User: Which surface does this nanobody cover on EIICB-Glc from Trueperella?

Target sequence: MDIGGLLAALGGAENIRSVEGALSRIRVGLHDKNLVDGEALRELGVIGVVLQHDAVQVILGAGAEQTAVELAKCVSQLPS

Starting nanobody: QVQLVESGGGLVQAGGSLRLSCAASGSFDSINIMGWYRQAPGKQREVVATSSSGGRINYADSVKGRFTISRDNDKNTVDLQMNNLKPEDTADYYCRAFVRLGRYRFEEYWGQGTQVTVSS

In silico complex, binder last:
């Protein structure tokens, strides 16, 4: 999974309030859900997207828990 | 569960210096990143400087060369040395930590903010 692309599709590091991984999905808490780029997520090959009031669930299948860890590492970097 | 406590703000004349400090406490596995953000009245909050647990440091272009972030992983503190302050640096300054709470669970925490006012 292109983790930098995933972070950008979620509105960048500043938009992320939380990341939680489960077996098949990640739940990403967001400051502004309107920054989520659904087309970019589709191009990354995600199985599904469930947009909520203050979060998005991204259905990834196998490897979702590791994806959560890698995404959290990217949140640690200053956006350009 | 996690608390961030800021200190060091105040009123200073242009060209002056201030040092902000932030300490993290509570129950957590580790802290991925600590950093400083600021928000001027009527403007959006912006990133100023960040420091990761691995020592990676990043600065906003507007503060490079004037501000220095330092982090102490043993004390879970992050400081911001601000030199050559300008009126446009006037803002509320906030400490942010992105904290690992479990193997696959990460959350942000914010301090209450400290006001920096730079007079001309």
């Amino acid at each position: 999974m292109d983790i930098g692309g995933l972070l950008a599709a979620l509105g960048g590091a500043e938009n992320i309030r939380s990341v939680e991984g489960a077996l098949s999905r990640i739940r990403v808490g967001l400051h502004d859900k309107n920054l989520v780029d659904g087309e970019a997520l589709r191009e990354l090959g995600v199985i599904g997207v469930v947009l909520q009031h203050d979060a998005v669930q991204v259905i990834l299948g196998a490897g979702a828990e590791q994806t959560a860890v890698e995404l959290a590492k990217c949140v640690s970097q200053l956006p350009s | 569960q996690v608390q961030l406590v800021e200190s060091g703000g105040g009123l200073v004349q242009a060209g002056g210096s201030l040092r902000l400090s932030c300490a993290a406490s509570g129950s957590f596995d580790s802290i991925n990143i600590m950093g400083w953000y600021r928000q001027a009245p009527g403007k959006q909050r912006e990133v100023v400087a960040t420091s990761s647990s691995g020592g990676r440091i990043n600065y906003a272009d507007s503060v490079k060369g004037r501000f220095t972030i330092s982090r102490d992983n043993d004390k879970n503190t992050v400081d911001l040395q601000m030199n050559n302050l300008k009126p446009e640096d006037t803002a509320d300054y906030y400490c942010r930590a992105f904290v690992r709470l479990g193997r696959y669970r990460f959350e942000e925490y914010w301090g209450q903010g400290t006001q920096v006012t730079v007079s001309s």

Advisor: It covers a strand edge and a neighbouring helix. Numbering each chain sequentially, CDR3 runs along target R17 to G21 and lays aromatic rings against the helix around V69 and A72. CDR1 and CDR2 meet the helix end and following loop, at target S76 to L78. All structures and binding effects here are computed, so they are plausible estimates rather than measurements.

User: With the starting design as the reference, what does R56S in CDR2 do?

Advisor: The variant is expected to be about as strong a binder, so the reference stays. The arginine only grazes target Q77 and the serine makes no lasting contact, so there seems little to lose.

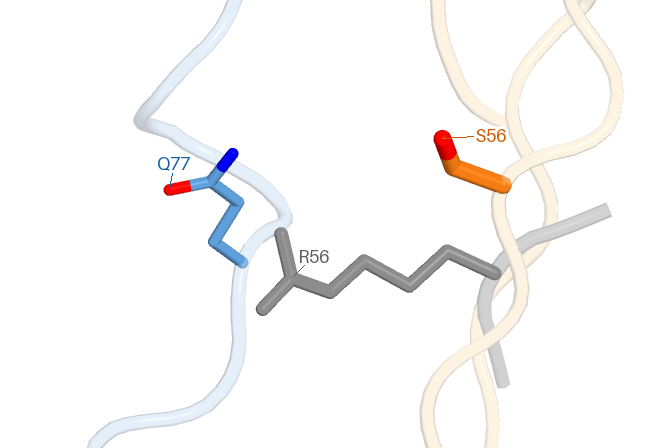
R56S near target Q77, with the old side chain gray, the new one orange and target residues blue. Throughout, dashed lines are the polar contacts of just the one model drawn; the discussion ignores those that don't recur across predictions.

User: What about I33V in CDR1 with N58R in CDR2?

Advisor: This variant is expected to be a stronger binder and becomes the reference. Valine rests on target S76 as isoleucine does, while position 58 shifts from target L78 to P79, perhaps through arginine's longer reach. Binder Y37 stops packing on target E14, and binder F98 leaves target S18. Neither substitution can be credited alone.

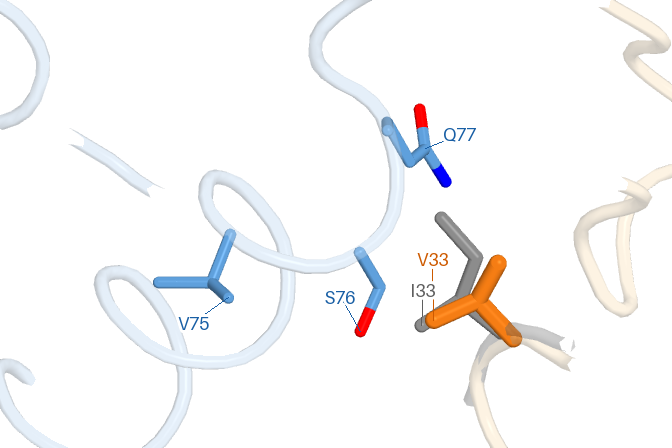
I33V beside target V75, S76 and Q77.

User: And Y104F in CDR3?

Advisor: Predicted binding is essentially unchanged, and tyrosine stays. Both residues form a backbone hydrogen bond with target G21 and pack against G21, E65 and V69, suggesting that the hydroxyl is dispensable.

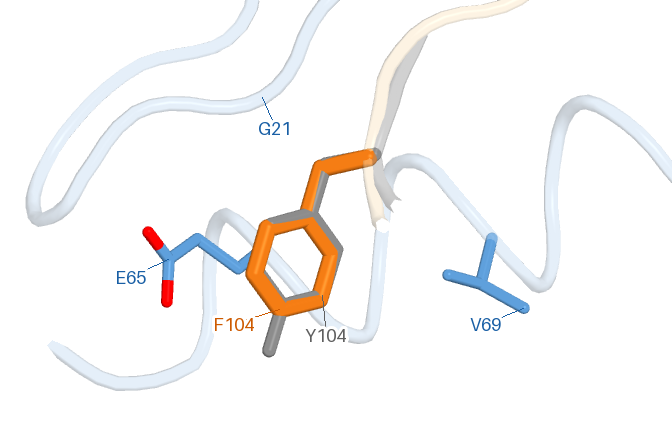
Y104F with target G21, E65 and V69.

User: How do R100L and F106Y, both in CDR3, fare together?

Advisor: They are expected to make a much weaker binder and are dropped. Leucine loses the arginine's faint touch on target V69. Tyrosine keeps the phenylalanine's backbone hydrogen bond to target V19 and its packing on V69 and A72. These small differences do not explain so large a decline.

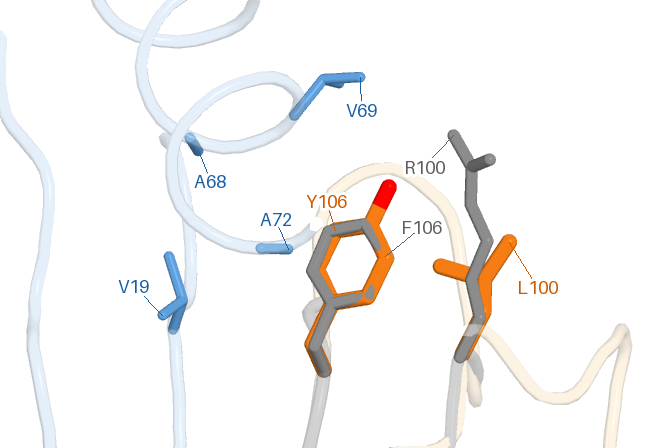
F106Y and R100L with target V19, A68, V69 and A72.

User: What happens with T50I in CDR2?

Advisor: An equally strong binder is expected, so the reference holds. Threonine just brushes target S80, whereas isoleucine packs on target L78, as binder R56 and R58 now do. This extra packing on the loop brings no evident benefit.

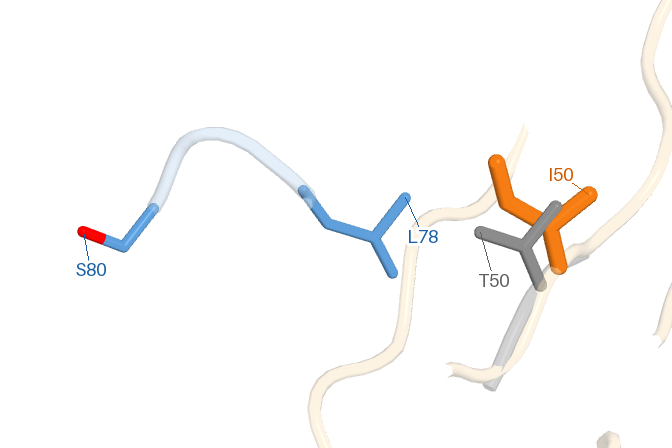
T50I near target L78 and S80.

User: And Y104R?

Advisor: That variant is expected to be a far weaker binder and is set aside. Arginine keeps the backbone bond to target G21 and gains a salt bridge with E65, but loses the tyrosine's contact with V69. Since phenylalanine also works here, a ring covering that hydrophobic valine probably matters more than an exposed charge pair.

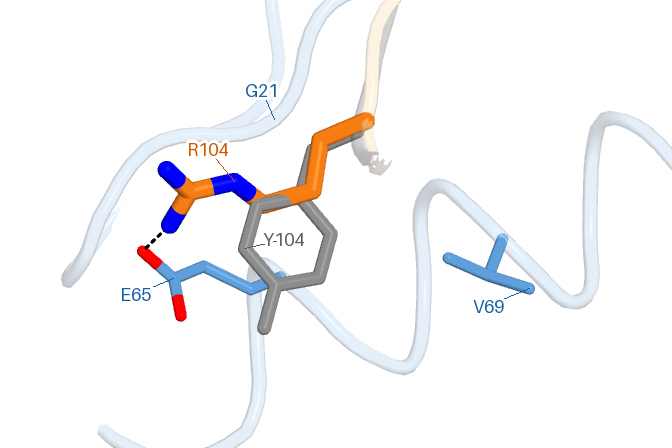
Y104R with target G21, E65 and V69.

User: What does V33Q do in CDR1?

Advisor: It is expected to give a much stronger binder, which becomes the reference. Glutamine still packs on target S76 and adds a hydrogen bond to its backbone, which valine's side chain cannot do. Binder S52 also bonds to that backbone, while binder N32 loses its bond to S76. Helix ends expose unpaired carbonyls, which may be why an amide suits this spot.

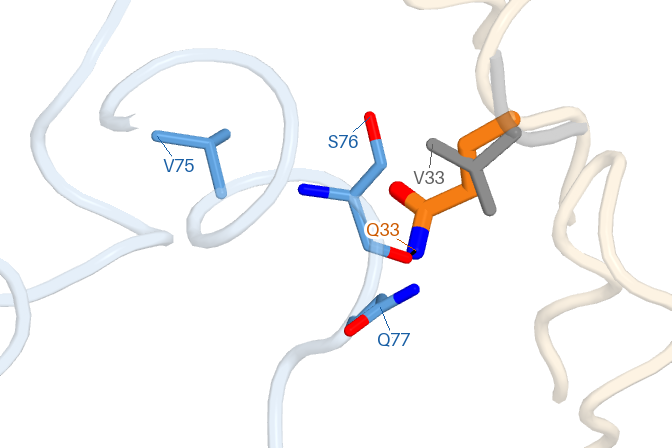
V33Q beside target V75, S76 and Q77.

User: What about S53R in CDR2 with F106Y?

Advisor: The pair is expected to make a stronger binder, and both are carried forward. Arginine skims target L78, where serine has no stable contact. Tyrosine retains the interactions of phenylalanine and adds packing on target V19, while binder N32 settles against target S76 and L78. This variant cannot separate the two contributions.

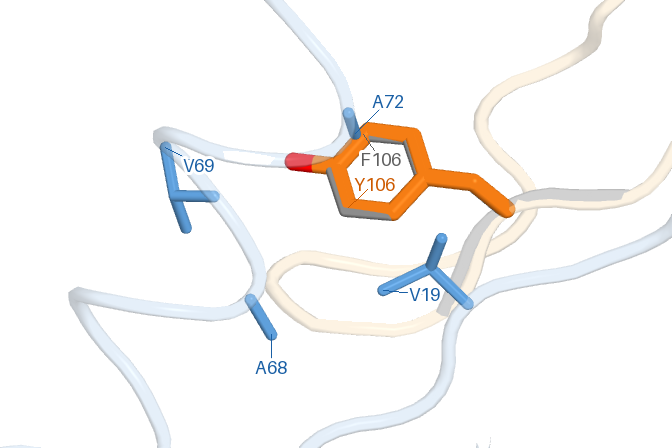
F106Y with target V19, A68, V69 and A72.

User: And S52E in CDR2 with Y104A?

Advisor: A much weaker binder is expected, so neither is kept. Glutamate trades serine's hydrogen bond to the target S76 backbone for one to the Q77 backbone. Alanine keeps the bond to target G21 but cannot reach V69, and a new salt bridge from binder R103 to target E65 does not rescue the variant. Losing V69 echoes Y104R, though either substitution could be responsible.

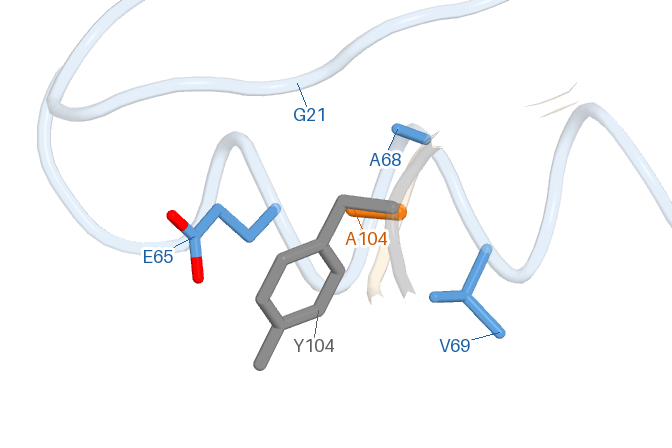
Y104A with target G21, E65, A68 and V69.

User: How does R105E with Y106R, in CDR3, compare?

Advisor: It is expected to be a far weaker binder and is discarded. In the reference, binder R105 packs on target E20, and binder Y106 on target V19, V69 and A72. The variant has no reliably predicted placement. Plausibly, glutamate repels E20 and arginine brings a charge into a hydrophobic patch.

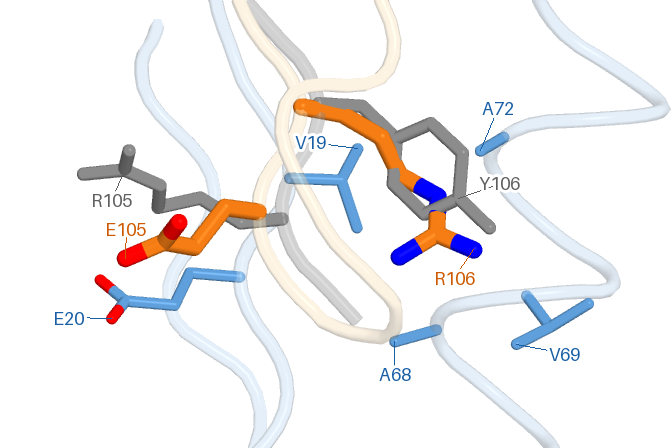
Y106R and R105E, laid onto the reference's pose, with target V19, E20, A68, V69 and A72.

User: What about Y106P alone?

Advisor: Proline is also expected to give a much weaker binder, so tyrosine remains. No dependable binding arrangement emerges. Proline lacks both a backbone NH and an aromatic ring, so it probably disrupts the pairing with target V19 as well as the packing on the helix.

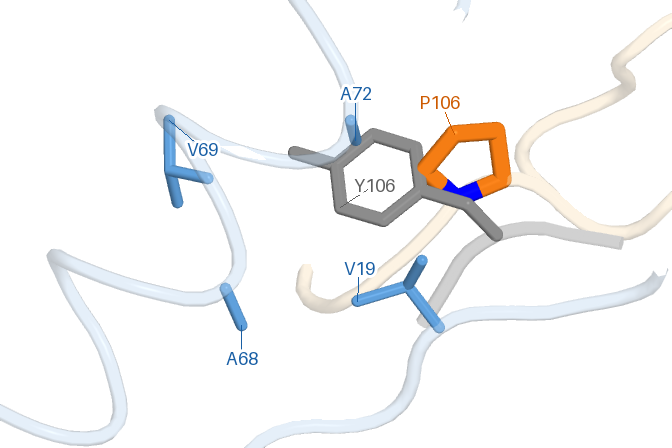
Y106P, laid onto the reference's pose, with target V19, A68, V69 and A72.

User: And F98V with Y104L, both in CDR3?

Advisor: This variant is expected to be a far weaker binder, and the reference stands. Binder F98 normally covers target A72 and V75, and binder Y104 reaches target V69. With both rings replaced, the prediction cannot place the nanobody with any certainty. Smaller hydrophobic side chains may leave the helix poorly covered, but their separate effects are unknown.

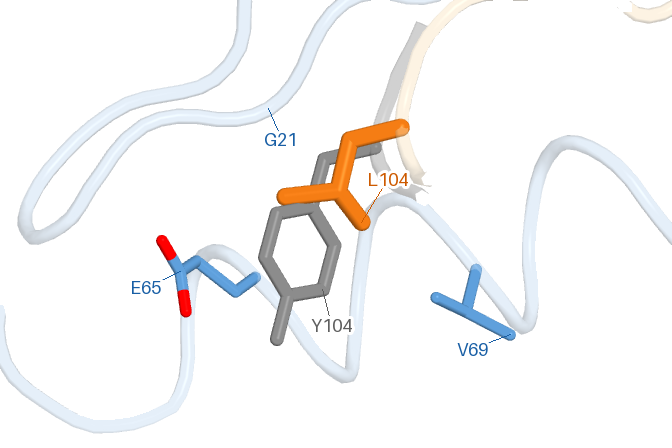
Y104L with target G21, E65 and V69.

User: What comes of S52G with Y106R?

Advisor: A much weaker binder is expected, and both are dropped. The complex is too uncertain to assign contacts. Glycine removes the hydroxyl that bonds to target S76, and arginine replaces the ring on target V69 and A72. Y106R appears in two such variants, making it a suspect, though it is never tested alone.

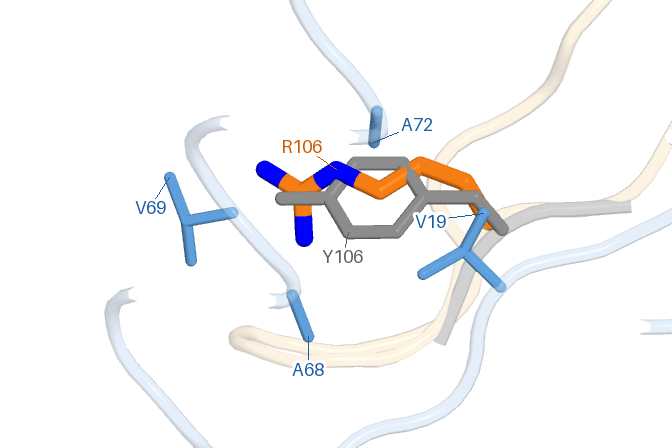
Y106R with target V19, A68, V69 and A72.

User: And S52E with G54L in CDR2?

Advisor: Together they are expected to make a far weaker binder and are not adopted. Glutamate again packs on target S76 and Q77 and moves the hydrogen bond to the Q77 backbone. Leucine loses glycine's marginal contact with target L78. S52E recurs in a poor variant, hinting that a long acidic side chain fits badly here.

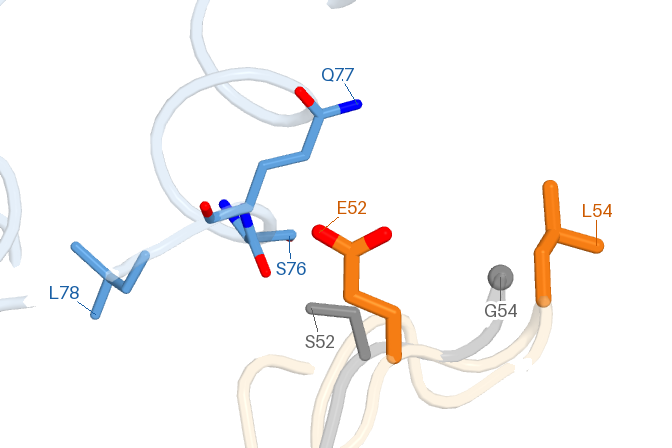
S52E and G54L near target S76, Q77 and L78.

User: What does S52Y do by itself?

Advisor: It is expected to yield a weaker binder, so serine stays. Tyrosine packs on target Q77 and L78 but gives up the bond to the S76 backbone, and binder Q33 no longer packs on S76. The bulky ring may crowd its neighbours out of place.

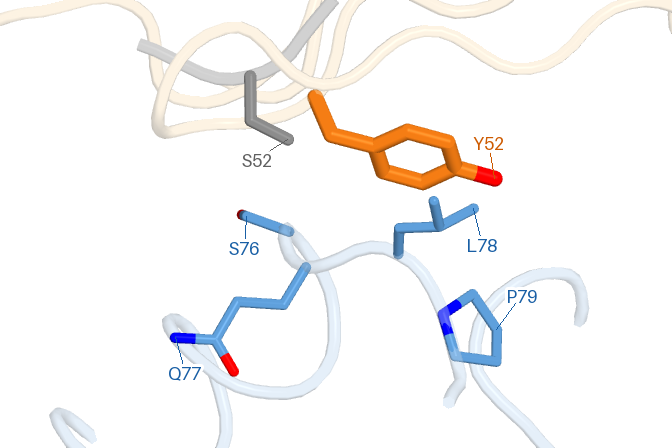
S52Y with target S76, Q77, L78 and P79.

User: How about G54L with E107T in CDR3?

Advisor: This variant is expected to be a stronger binder and becomes the reference. Leucine now packs on target L78 and P79, suitable nonpolar partners. Threonine replaces glutamate's packing on target S18 with a hydrogen bond to the R17 backbone. Binder Q33 and T50 bond to target Q77, while binder S52 loses its bond to S76, so that bond seems nonessential. The credit cannot be divided, but G54L is evidently tolerable, which points further to S52E in the earlier pairing.

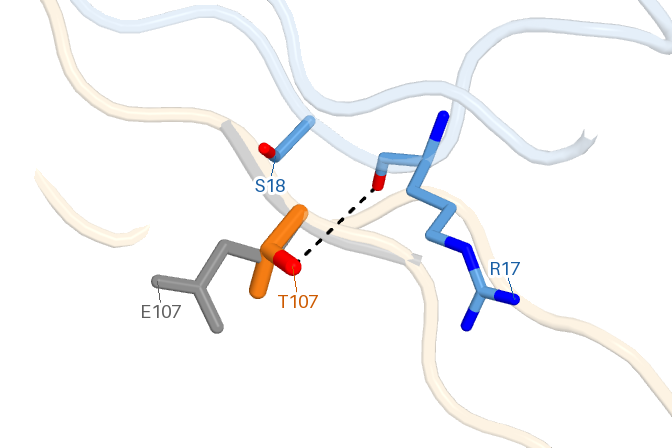
E107T beside target R17 and S18.

User: And Y106F?

Advisor: An equally strong binder is expected, and tyrosine is retained. Both residues bond to the target V19 backbone and pack on V19, V69 and A72. Their equivalence suggests that R100L drives the earlier decline alongside F106Y, and S53R the earlier gain, although those backgrounds differ.

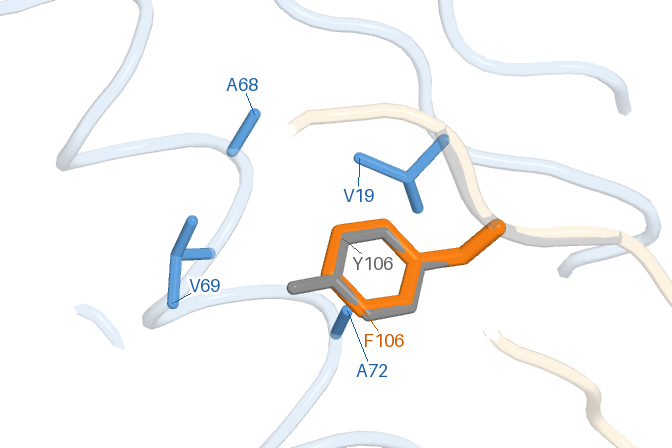
Y106F with target V19, A68, V69 and A72.

User: Which design is best overall?

Advisor: The current reference, carrying I33Q, S53R, G54L, N58R, F106Y and E107T. It is expected to be a much stronger binder than the start, and its interface is predicted with confidence.

Final nanobody: QVQLVESGGGLVQAGGSLRLSCAASGSFDSINQMGWYRQAPGKQREVVATSSRLGRIRYADSVKGRFTISRDNDKNTVDLQMNNLKPEDTADYYCRAFVRLGRYRYTEYWGQGTQVTVSS

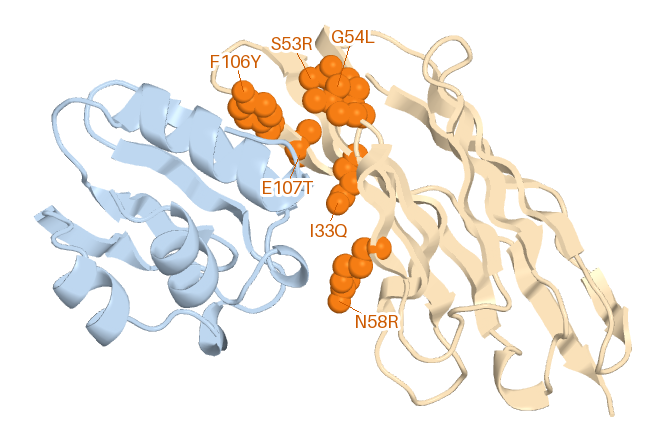
The final complex, with the target pale blue, the binder pale orange and side chains that differ from the start as orange spheres.

User: What does this target want from a binder?

Advisor: The predictions favor a CDR3 that pairs with the exposed strand, through backbone bonds from binder positions 104, 106 and 108 to target G21, V19 and R17. Binder T107 and R96 add bonds to the target R17 and I16 backbones. The hydrophobic helix face around target V69, A72 and V75 favors aromatic rings: tyrosine or phenylalanine at 104 and 106, and probably phenylalanine at 98.

At the helix end, glutamine at binder 33, hydrogen bonding to target S76 or Q77, gives the clearest single gain. A small serine suits 52. Leucine at 54 covers target L78 and P79, and arginine at 58 ends up in a salt bridge with target E14, though both arrive in paired substitutions.

The predictions disfavor arginine at binder 104, proline at 106 and tyrosine at 52. Less directly, they argue against arginine at 106, glutamate at 52, leucine at 100 and shrinking the aromatic side chains.